# Designing a nanobody against PTS sugar transporter subunit IIA

The target is PTS sugar transporter subunit IIA from Acidobacteriota.

Target sequence: MNGNGLETRLSRILDAECVRLGFRAATPDDAVERLLGPVLIREGFPPEAAASALEAIRNRERAGSTIVGNVALPHARVAGLKRIVASIGLNAEGVFESGPLATRVVLTFASPERATVEHLRFLAQVAQIFRADDVVPALLAAAGSGPGEVLEVLRARERA

Starting nanobody, numbered sequentially: EVQLVESGGGLVQPGGSLRLSCAASGFTFSNYNMAWFRQAPGKEREGVSGIGGGYGKTYYADSVKGRFTISSDNAKNTVYLQMNSLRPEDTAVYYCARVFAFGFPDDLLSLAQYWGKGTLVTVSS

Here is the predicted structure of the unmutated complex.
Amino acid sequence: MNGNGLETRLSRILDAECVRLGFRAATPDDAVERLLGPVLIREGFPPEAAASALEAIRNRERAGSTIVGNVALPHARVAGLKRIVASIGLNAEGVFESGPLATRVVLTFASPERATVEHLRFLAQVAQIFRADDVVPALLAAAGSGPGEVLEVLRARERA
Amino acid sequence: EVQLVESGGGLVQPGGSLRLSCAASGFTFSNYNMAWFRQAPGKEREGVSGIGGGYGKTYYADSVKGRFTISSDNAKNTVYLQMNSLRPEDTAVYYCARVFAFGFPDDLLSLAQYWGKGTLVTVSS
Repeated sequence: MNGNGLETRLSRILDAECVRLGFRAATPDDAVERLLGPVLIREGFPPEAAASALEAIRNRERAGSTIVGNVALPHARVAGLKRIVASIGLNAEGVFESGPLATRVVLTFASPERATVEHLRFLAQVAQIFRADDVVPALLAAAGSGPGEVLEVLRARERA
Repeated sequence: EVQLVESGGGLVQPGGSLRLSCAASGFTFSNYNMAWFRQAPGKEREGVSGIGGGYGKTYYADSVKGRFTISSDNAKNTVYLQMNSLRPEDTAVYYCARVFAFGFPDDLLSLAQYWGKGTLVTVSS
């Protein structure tokens, strides 16, 4: 846990239920809703609050898309969260089509509204994990062995 | 190995112009976003401008809009910053970076993945 008690390590925030293999969505917005919506409900959000949180993420993506190469990182700070929550969807054949390249990894997350430092630290960690050209191939290879192996790849790269 | 090498800094009078270059290697340039940052003495590093790899989408901080122009040459794996109407307040070390995304100023520094060494720009009479 960091100084405010919030976990910011990606491999600790994701659990096996939040690693979705062979995941496919119709659009980037559909991917966010289907990946993170159930997590928000599990965190105790009423349906209207979960919908508002998902809208905040969509609005952030419209303001500055995070779809780059084979990866998307839709995210926002949202009211009502007590910790950072995340979900990842993977598909070697593509989660969705959004340009000349298929998006093969969607990592979506939401942070507590007041946890600006923790949010930015977490975002920096995620950007560093995905900086290397081999990270997506490594994640897709690990997906063949299951969610635990995906988490191991992420853990190995959290400090790289 | 990713490398980013800035050049073109120097001393210039207020109202003058400089063109910065950033030569990139070790990655597929057109698949990534690039940005210029700057850090004045005693201040935090701040985003200046960004450009999408092959597609020309651009971002400018409010303090430089209309004076600075970012561009790229994919054949040379090079990003440029044309700086016109320079002011003493533009004095800083300018850094080239590869960034995951841009267009949202509060997150831009966190999204930087690789950095150049910087090039000094001094605007003084």

All structures and binding effects described here are computed predictions, and none has been measured at the bench.

## 1. N33V and D106L

This design comes out behind the starting nanobody in the prediction. Binder N33 and D106 only graze target V68 and L120, respectively, and neither hydrophobic replacement finds a lasting contact. The nanobody also docks differently, so local contacts explain little. The start remains the reference, the best design so far.

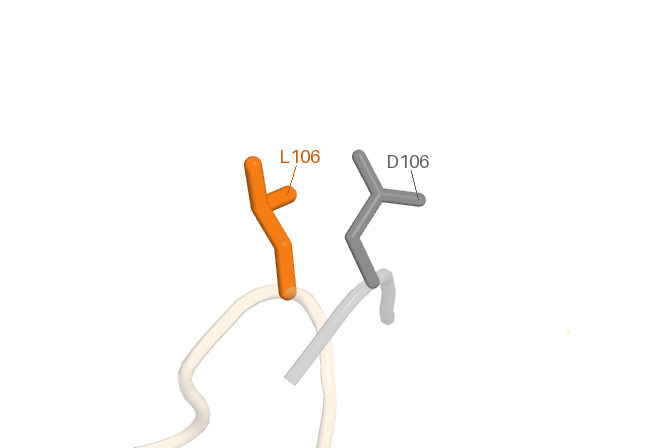
D106L, with the old binder laid onto the new pose, shows the old side chain in gray and the new in orange, while target residues, blue elsewhere, are too distant to draw. Each close-up shows one of several predicted models, with close polar atoms joined by dashes; only those that persist from model to model count as bonds in the text.

## 2. G52K, F100L and D107E

Together these substitutions are predicted to stabilize the complex greatly, giving a new reference. In CDR2, K52 hydrogen-bonds to the backbone of target I67, where glycine had no stable contact. In CDR3, L100 keeps phenylalanine's contact with target L73 and trades V68 and V71 for A127.

Binder E107 retains aspartate's salt bridge to target R60, hydrogen bond to H75 and contact with L123. Probably because it is one carbon longer, it also hydrogen-bonds to H119 and rests against H75. Any of the three substitutions could contribute to the gain.

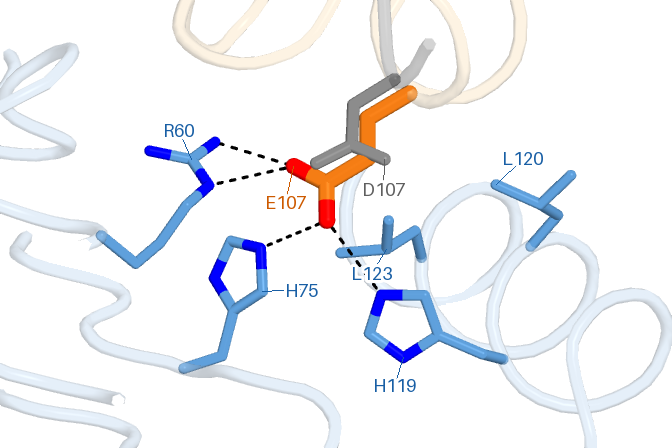
D107E is shown among target R60, H75, H119, L120 and L123.

## 3. L100I, G103I and A112L

The predicted effect is strongly negative. In the reference, binder L100 lies against target L73 and A127, G103 skims A63 and G64, and the A112 backbone hydrogen-bonds to Q128. The new design cannot be placed reliably, so its contacts are unknown. Added bulk or branching may disturb CDR3.

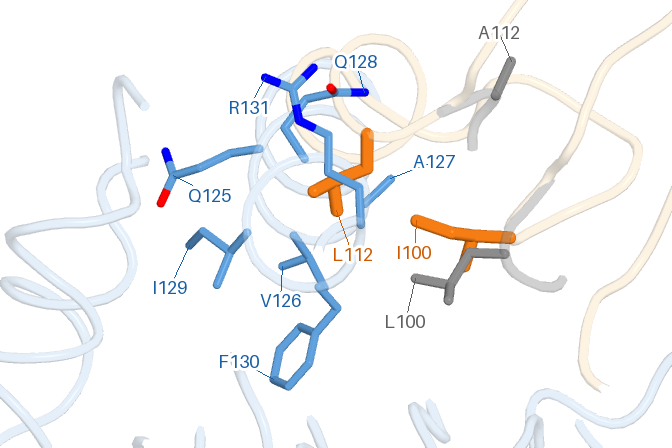
L100I and A112L, laid onto the reference pose, appear beside target residues Q125 through R131.

## 4. Y55F and S110R

This pair is predicted to destabilize the complex. Binder F55 keeps tyrosine's contact with target P100 and adds G99. Binder R110 lies against target L120 and A124 but lacks serine's hydrogen bond to the L120 backbone. A long, charged side chain may suit this nonpolar helix face poorly, although neither substitution is tested alone.

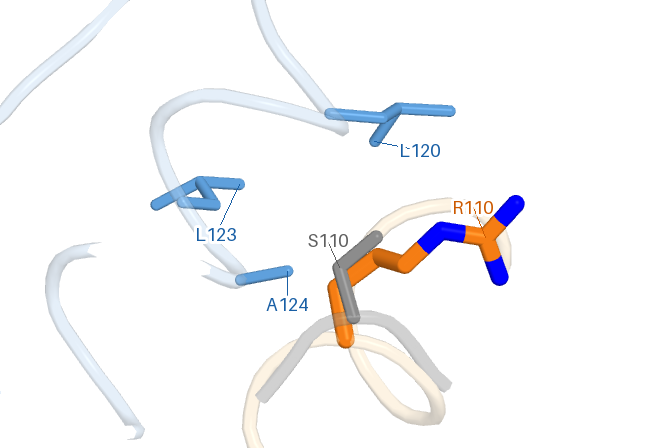
S110R is shown with target L120, L123 and A124.

## 5. F102L and G103S

The design comes out ahead in the prediction and becomes the reference. Binder S103 gains a hydrogen bond to target R60, already the partner of binder E107, whereas glycine only brushed A63 and G64. Binder position 102 stays in marginal contact around target G64.

Elsewhere, binder K52 now meets target V68, L100 reaches target F130, and R98 forms a salt bridge with target D133. The new hydroxyl is a plausible cause, but either substitution could help the loop settle.

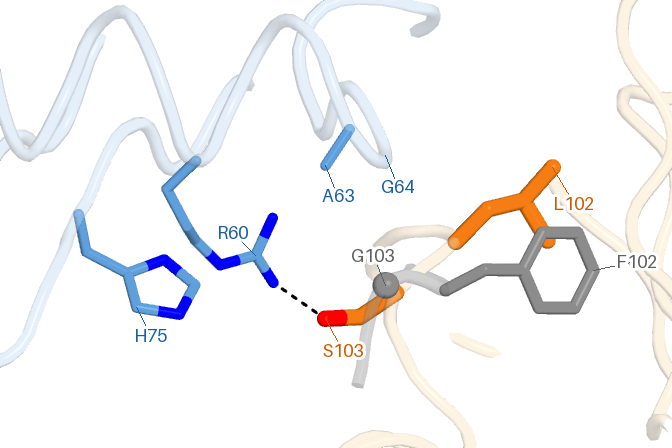
G103S and F102L are shown near target R60, A63, G64 and H75.

## 6. N31S and S110A

The prediction is essentially unchanged, and the reference stays. Binder position 31 grazes target G69 either way. Binder A110 still touches target A124 but gives up the hydrogen bond to the L120 backbone. That bond therefore seems dispensable, and its loss is unlikely to explain design 4.

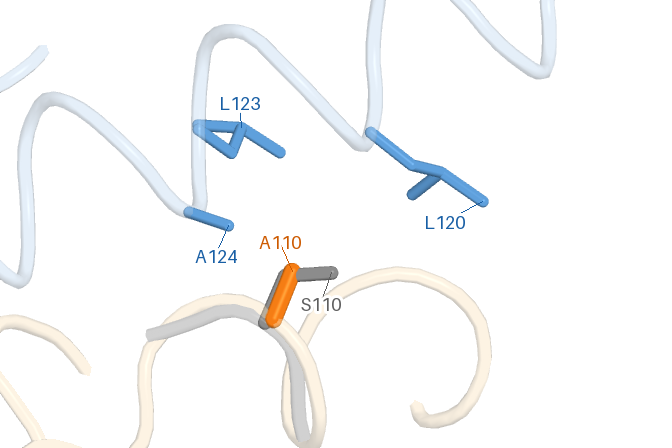
S110A appears beside target L120, L123 and A124.

## 7. F104P and S110R

Here the predicted effect is negative. Binder F104 rests on target R60 and A63, whereas proline scarcely reaches R60 and also restricts the backbone. Binder R110 again lies against target L120 and A124 without serine's hydrogen bond. Arginine's presence in another setback makes it suspect, though losing the aromatic ring may matter too.

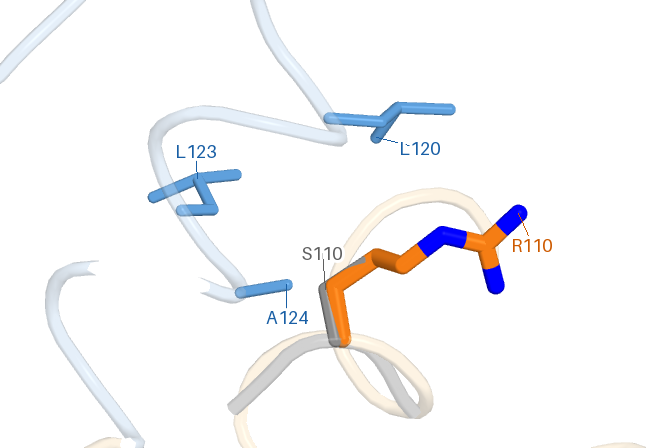
S110R is drawn alongside target L120, L123 and A124.

## 8. N33A and G53V

These substitutions are predicted to stabilize the complex, and both enter the reference. Binder A33 settles against target V68, which asparagine only brushed, suggesting that a small nonpolar group suits this spot. Binder position 53 has no persistent contact before or after, so any effect of valine is probably indirect. Nearby, binder Y55 adds contacts with target I67 and G99, and binder Y32 now leans on target D133.

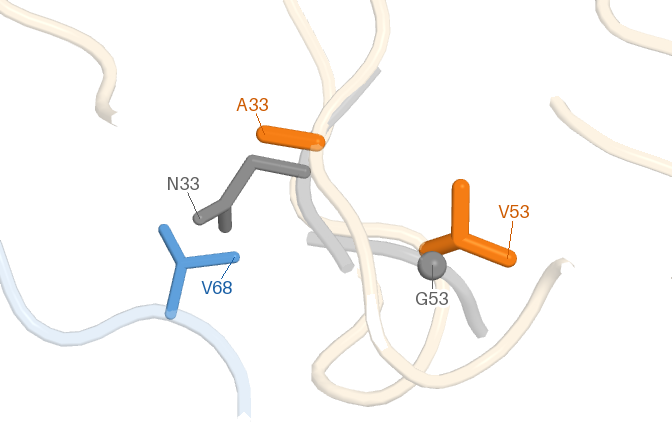
N33A and G53V are shown with target V68.

## 9. K52S and L102R

This design falls far behind in the prediction. Binder K52 hydrogen-bonds to the backbone of target S65 and I67 and lies along V68, while the short serine hardly reaches that loop. Binder R102 meets target G64 more closely than leucine does. Losing lysine's bonds is the likelier cause, but the new arginine could also be costly.

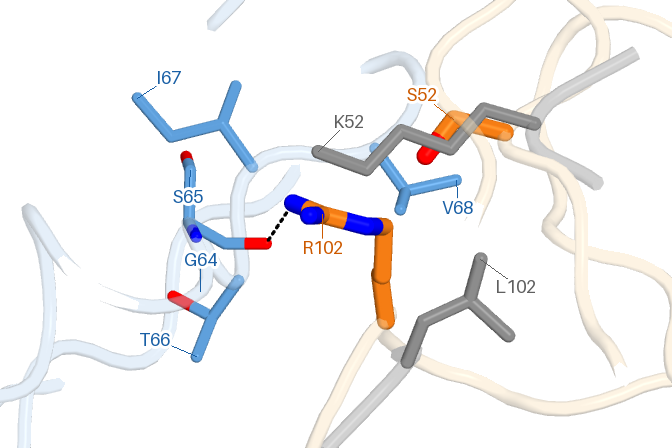
K52S and L102R appear beside target residues G64 through V68.

## 10. Y32S and L100I

The predicted effect is roughly neutral, so neither is kept. Binder S32 loses tyrosine's hydrogen bond and packing with target D133, perhaps offset by a new bond to D133 from the binder T28 backbone. Like leucine, binder I100 contacts target L73, V126, A127 and F130. This tolerance points toward G103I or A112L as the problem in design 3, although the background differs.

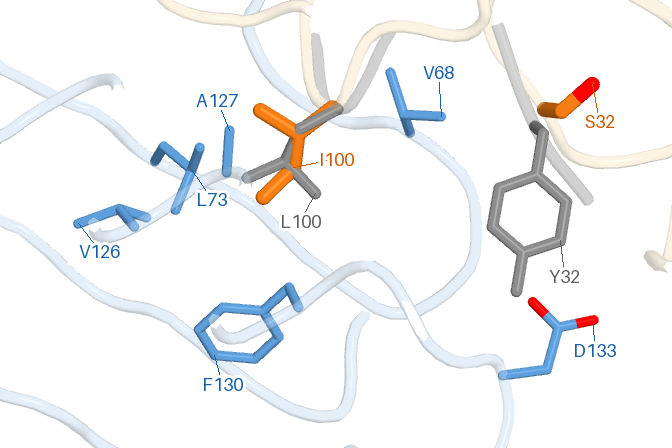
L100I and Y32S are shown with target V68, L73, V126, A127, F130 and D133.

## 11. N31S and Y55S

The design comes out about level in the prediction, leaving the reference in place. Binder position 31 remains peripheral, while S55 loses tyrosine's contacts with target I67, G99 and P100. Those contacts apparently contribute little, a reminder that touching the target need not mean stabilizing the complex.

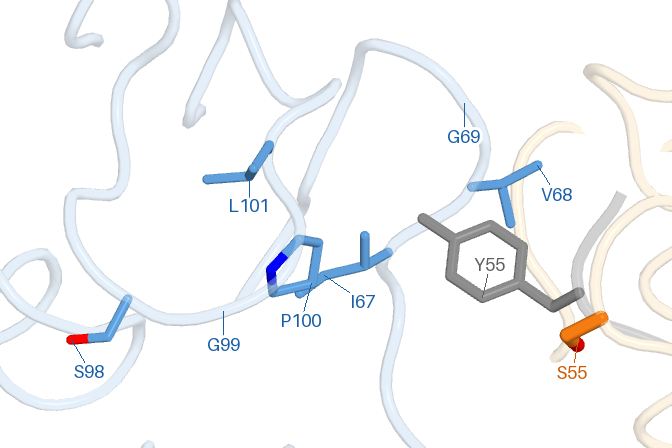
Y55S is shown near target I67 through G69 and S98 through L101.

## 12. F27W and E107V

The pair is predicted to destabilize the complex. Either aromatic residue at binder position 27 merely skims target D133. Binder V107 touches target L120 and L123 but cannot reproduce glutamate's salt bridge to R60 or hydrogen bonds to H75 and H119. Binder D106 takes up a salt bridge with R60, which seems insufficient to replace that polar network.

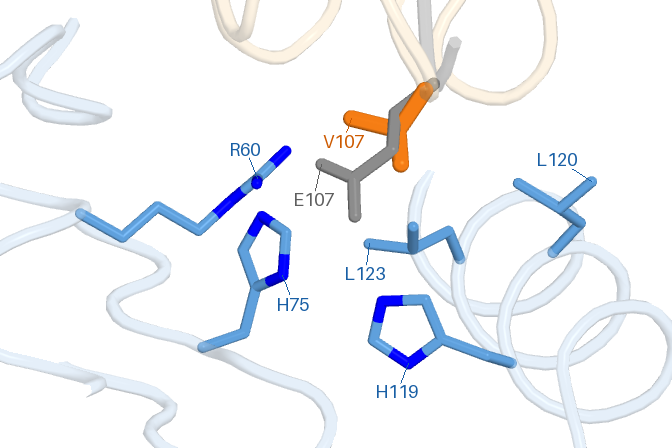
E107V is drawn among target R60, H75, H119, L120 and L123.

## 13. Y32I and Y114W

Predicted stability hardly moves, and the reference holds. Binder W114 preserves tyrosine's packing against target R131 and its hydrogen bond to that residue's backbone. Binder I32 loses the contacts with target D133, while binder N31 gains a backbone hydrogen bond with target G69. Again, Y32 appears replaceable.

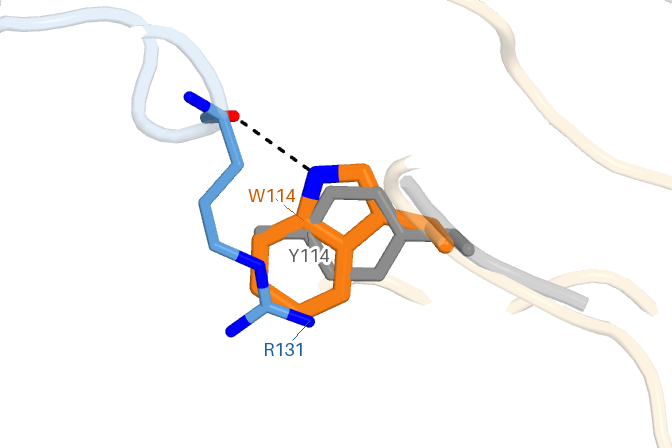
Y114W appears beside target R131.

## 14. T28F, Y55W and L111N

The prediction puts this design far behind. Binder F28 loses threonine's faint contact with target D133, and W55 no longer holds target I67, G99 or P100. Binder L111 sits against target L123, whereas polar asparagine only grazes L123 and A127. Since design 11 tolerates losing the Y55 contacts, the lost leucine packing is a reasonable suspect, as is the added aromatic bulk.

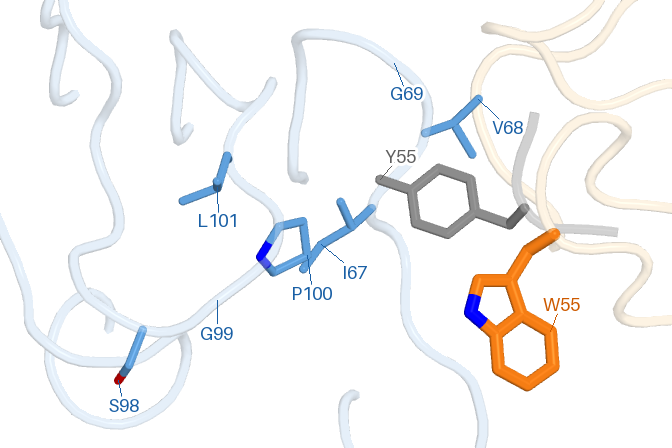
Y55W is shown near target I67 through G69 and S98 through L101.

## 15. Y55E and S110I

These substitutions have a negative predicted effect. Binder E55 trades tyrosine's packing for a slight touch on target S98. Binder I110 loses serine's hydrogen bond and spreads over target L120, L123 and A124, while binder R98 loses its bond to the target R131 backbone. Bulk at 110 may shift the binder, which would fit both the arginine and alanine designs, but the new charge at 55 could also contribute.

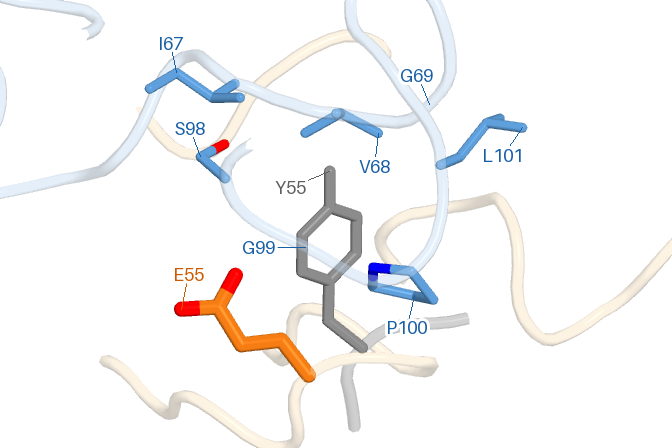
Y55E is drawn with target I67 through G69 and S98 through L101.

## 16. Y55F and Y114F

Removing both hydroxyls leaves the prediction about the same, and the reference stands. Binder F55 keeps target G99 and P100 but loses I67. Binder F114 still rests on target R131, without the backbone hydrogen bond. Neither hydroxyl seems essential, which further implicates S110R in design 4.

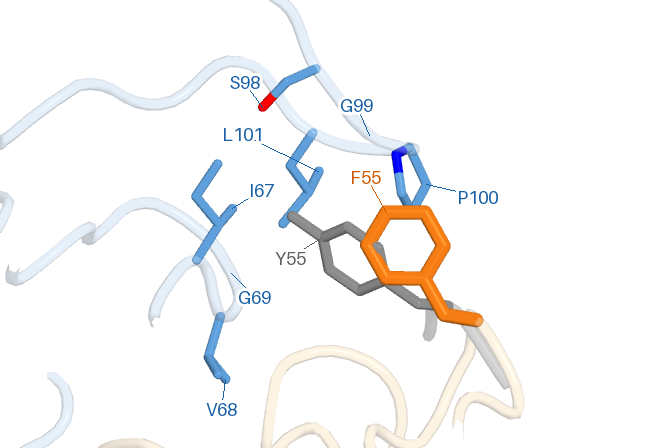
Y55F appears near target I67 through G69 and S98 through L101.

## What this target wants from a binder

The best overall is design 8, carrying N33A, G52K, G53V, F100L, F102L, G103S and D107E. It comes out far ahead of the start in the prediction, with a confidently modelled interface.

Final sequence: EVQLVESGGGLVQPGGSLRLSCAASGFTFSNYAMAWFRQAPGKEREGVSGIKVGYGKTYYADSVKGRFTISSDNAKNTVYLQMNSLRPEDTAVYYCARVLALSFPDELLSLAQYWGKGTLVTVSS

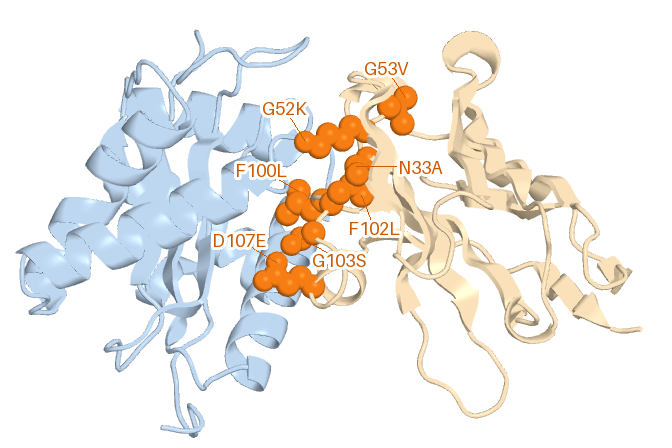
The final complex shows the target in pale blue and the binder in pale orange, with side chains that differ from the start as orange spheres.

Because substitutions always come in groups, individual roles remain inferences. The predictions favor long, charged side chains at two binder positions: lysine at 52 to reach the backbone of target S65 and I67, and glutamate at 107 to engage target R60, H75 and H119. Serine at 103 offers R60 another partner, and the unvaried binder R98 and Q113 hold the region around target R131.

They also favor nonpolar packing: alanine at binder 33 against target V68, leucine or isoleucine at 100 against target L73, V126, A127 and F130, and probably leucine at 111 against target L123. Binder position 110 fares best small, as serine or alanine. Binder positions 31 and 32 are permissive, 114 accepts each aromatic residue tried, and 55 accepts tyrosine, phenylalanine or serine.

The predictions argue against shortening binder K52, making 107 nonpolar or enlarging 110. With less certainty, they also disfavor asparagine at 111, proline at 104, tryptophan or glutamate at 55, and bulky residues at 103 or 112.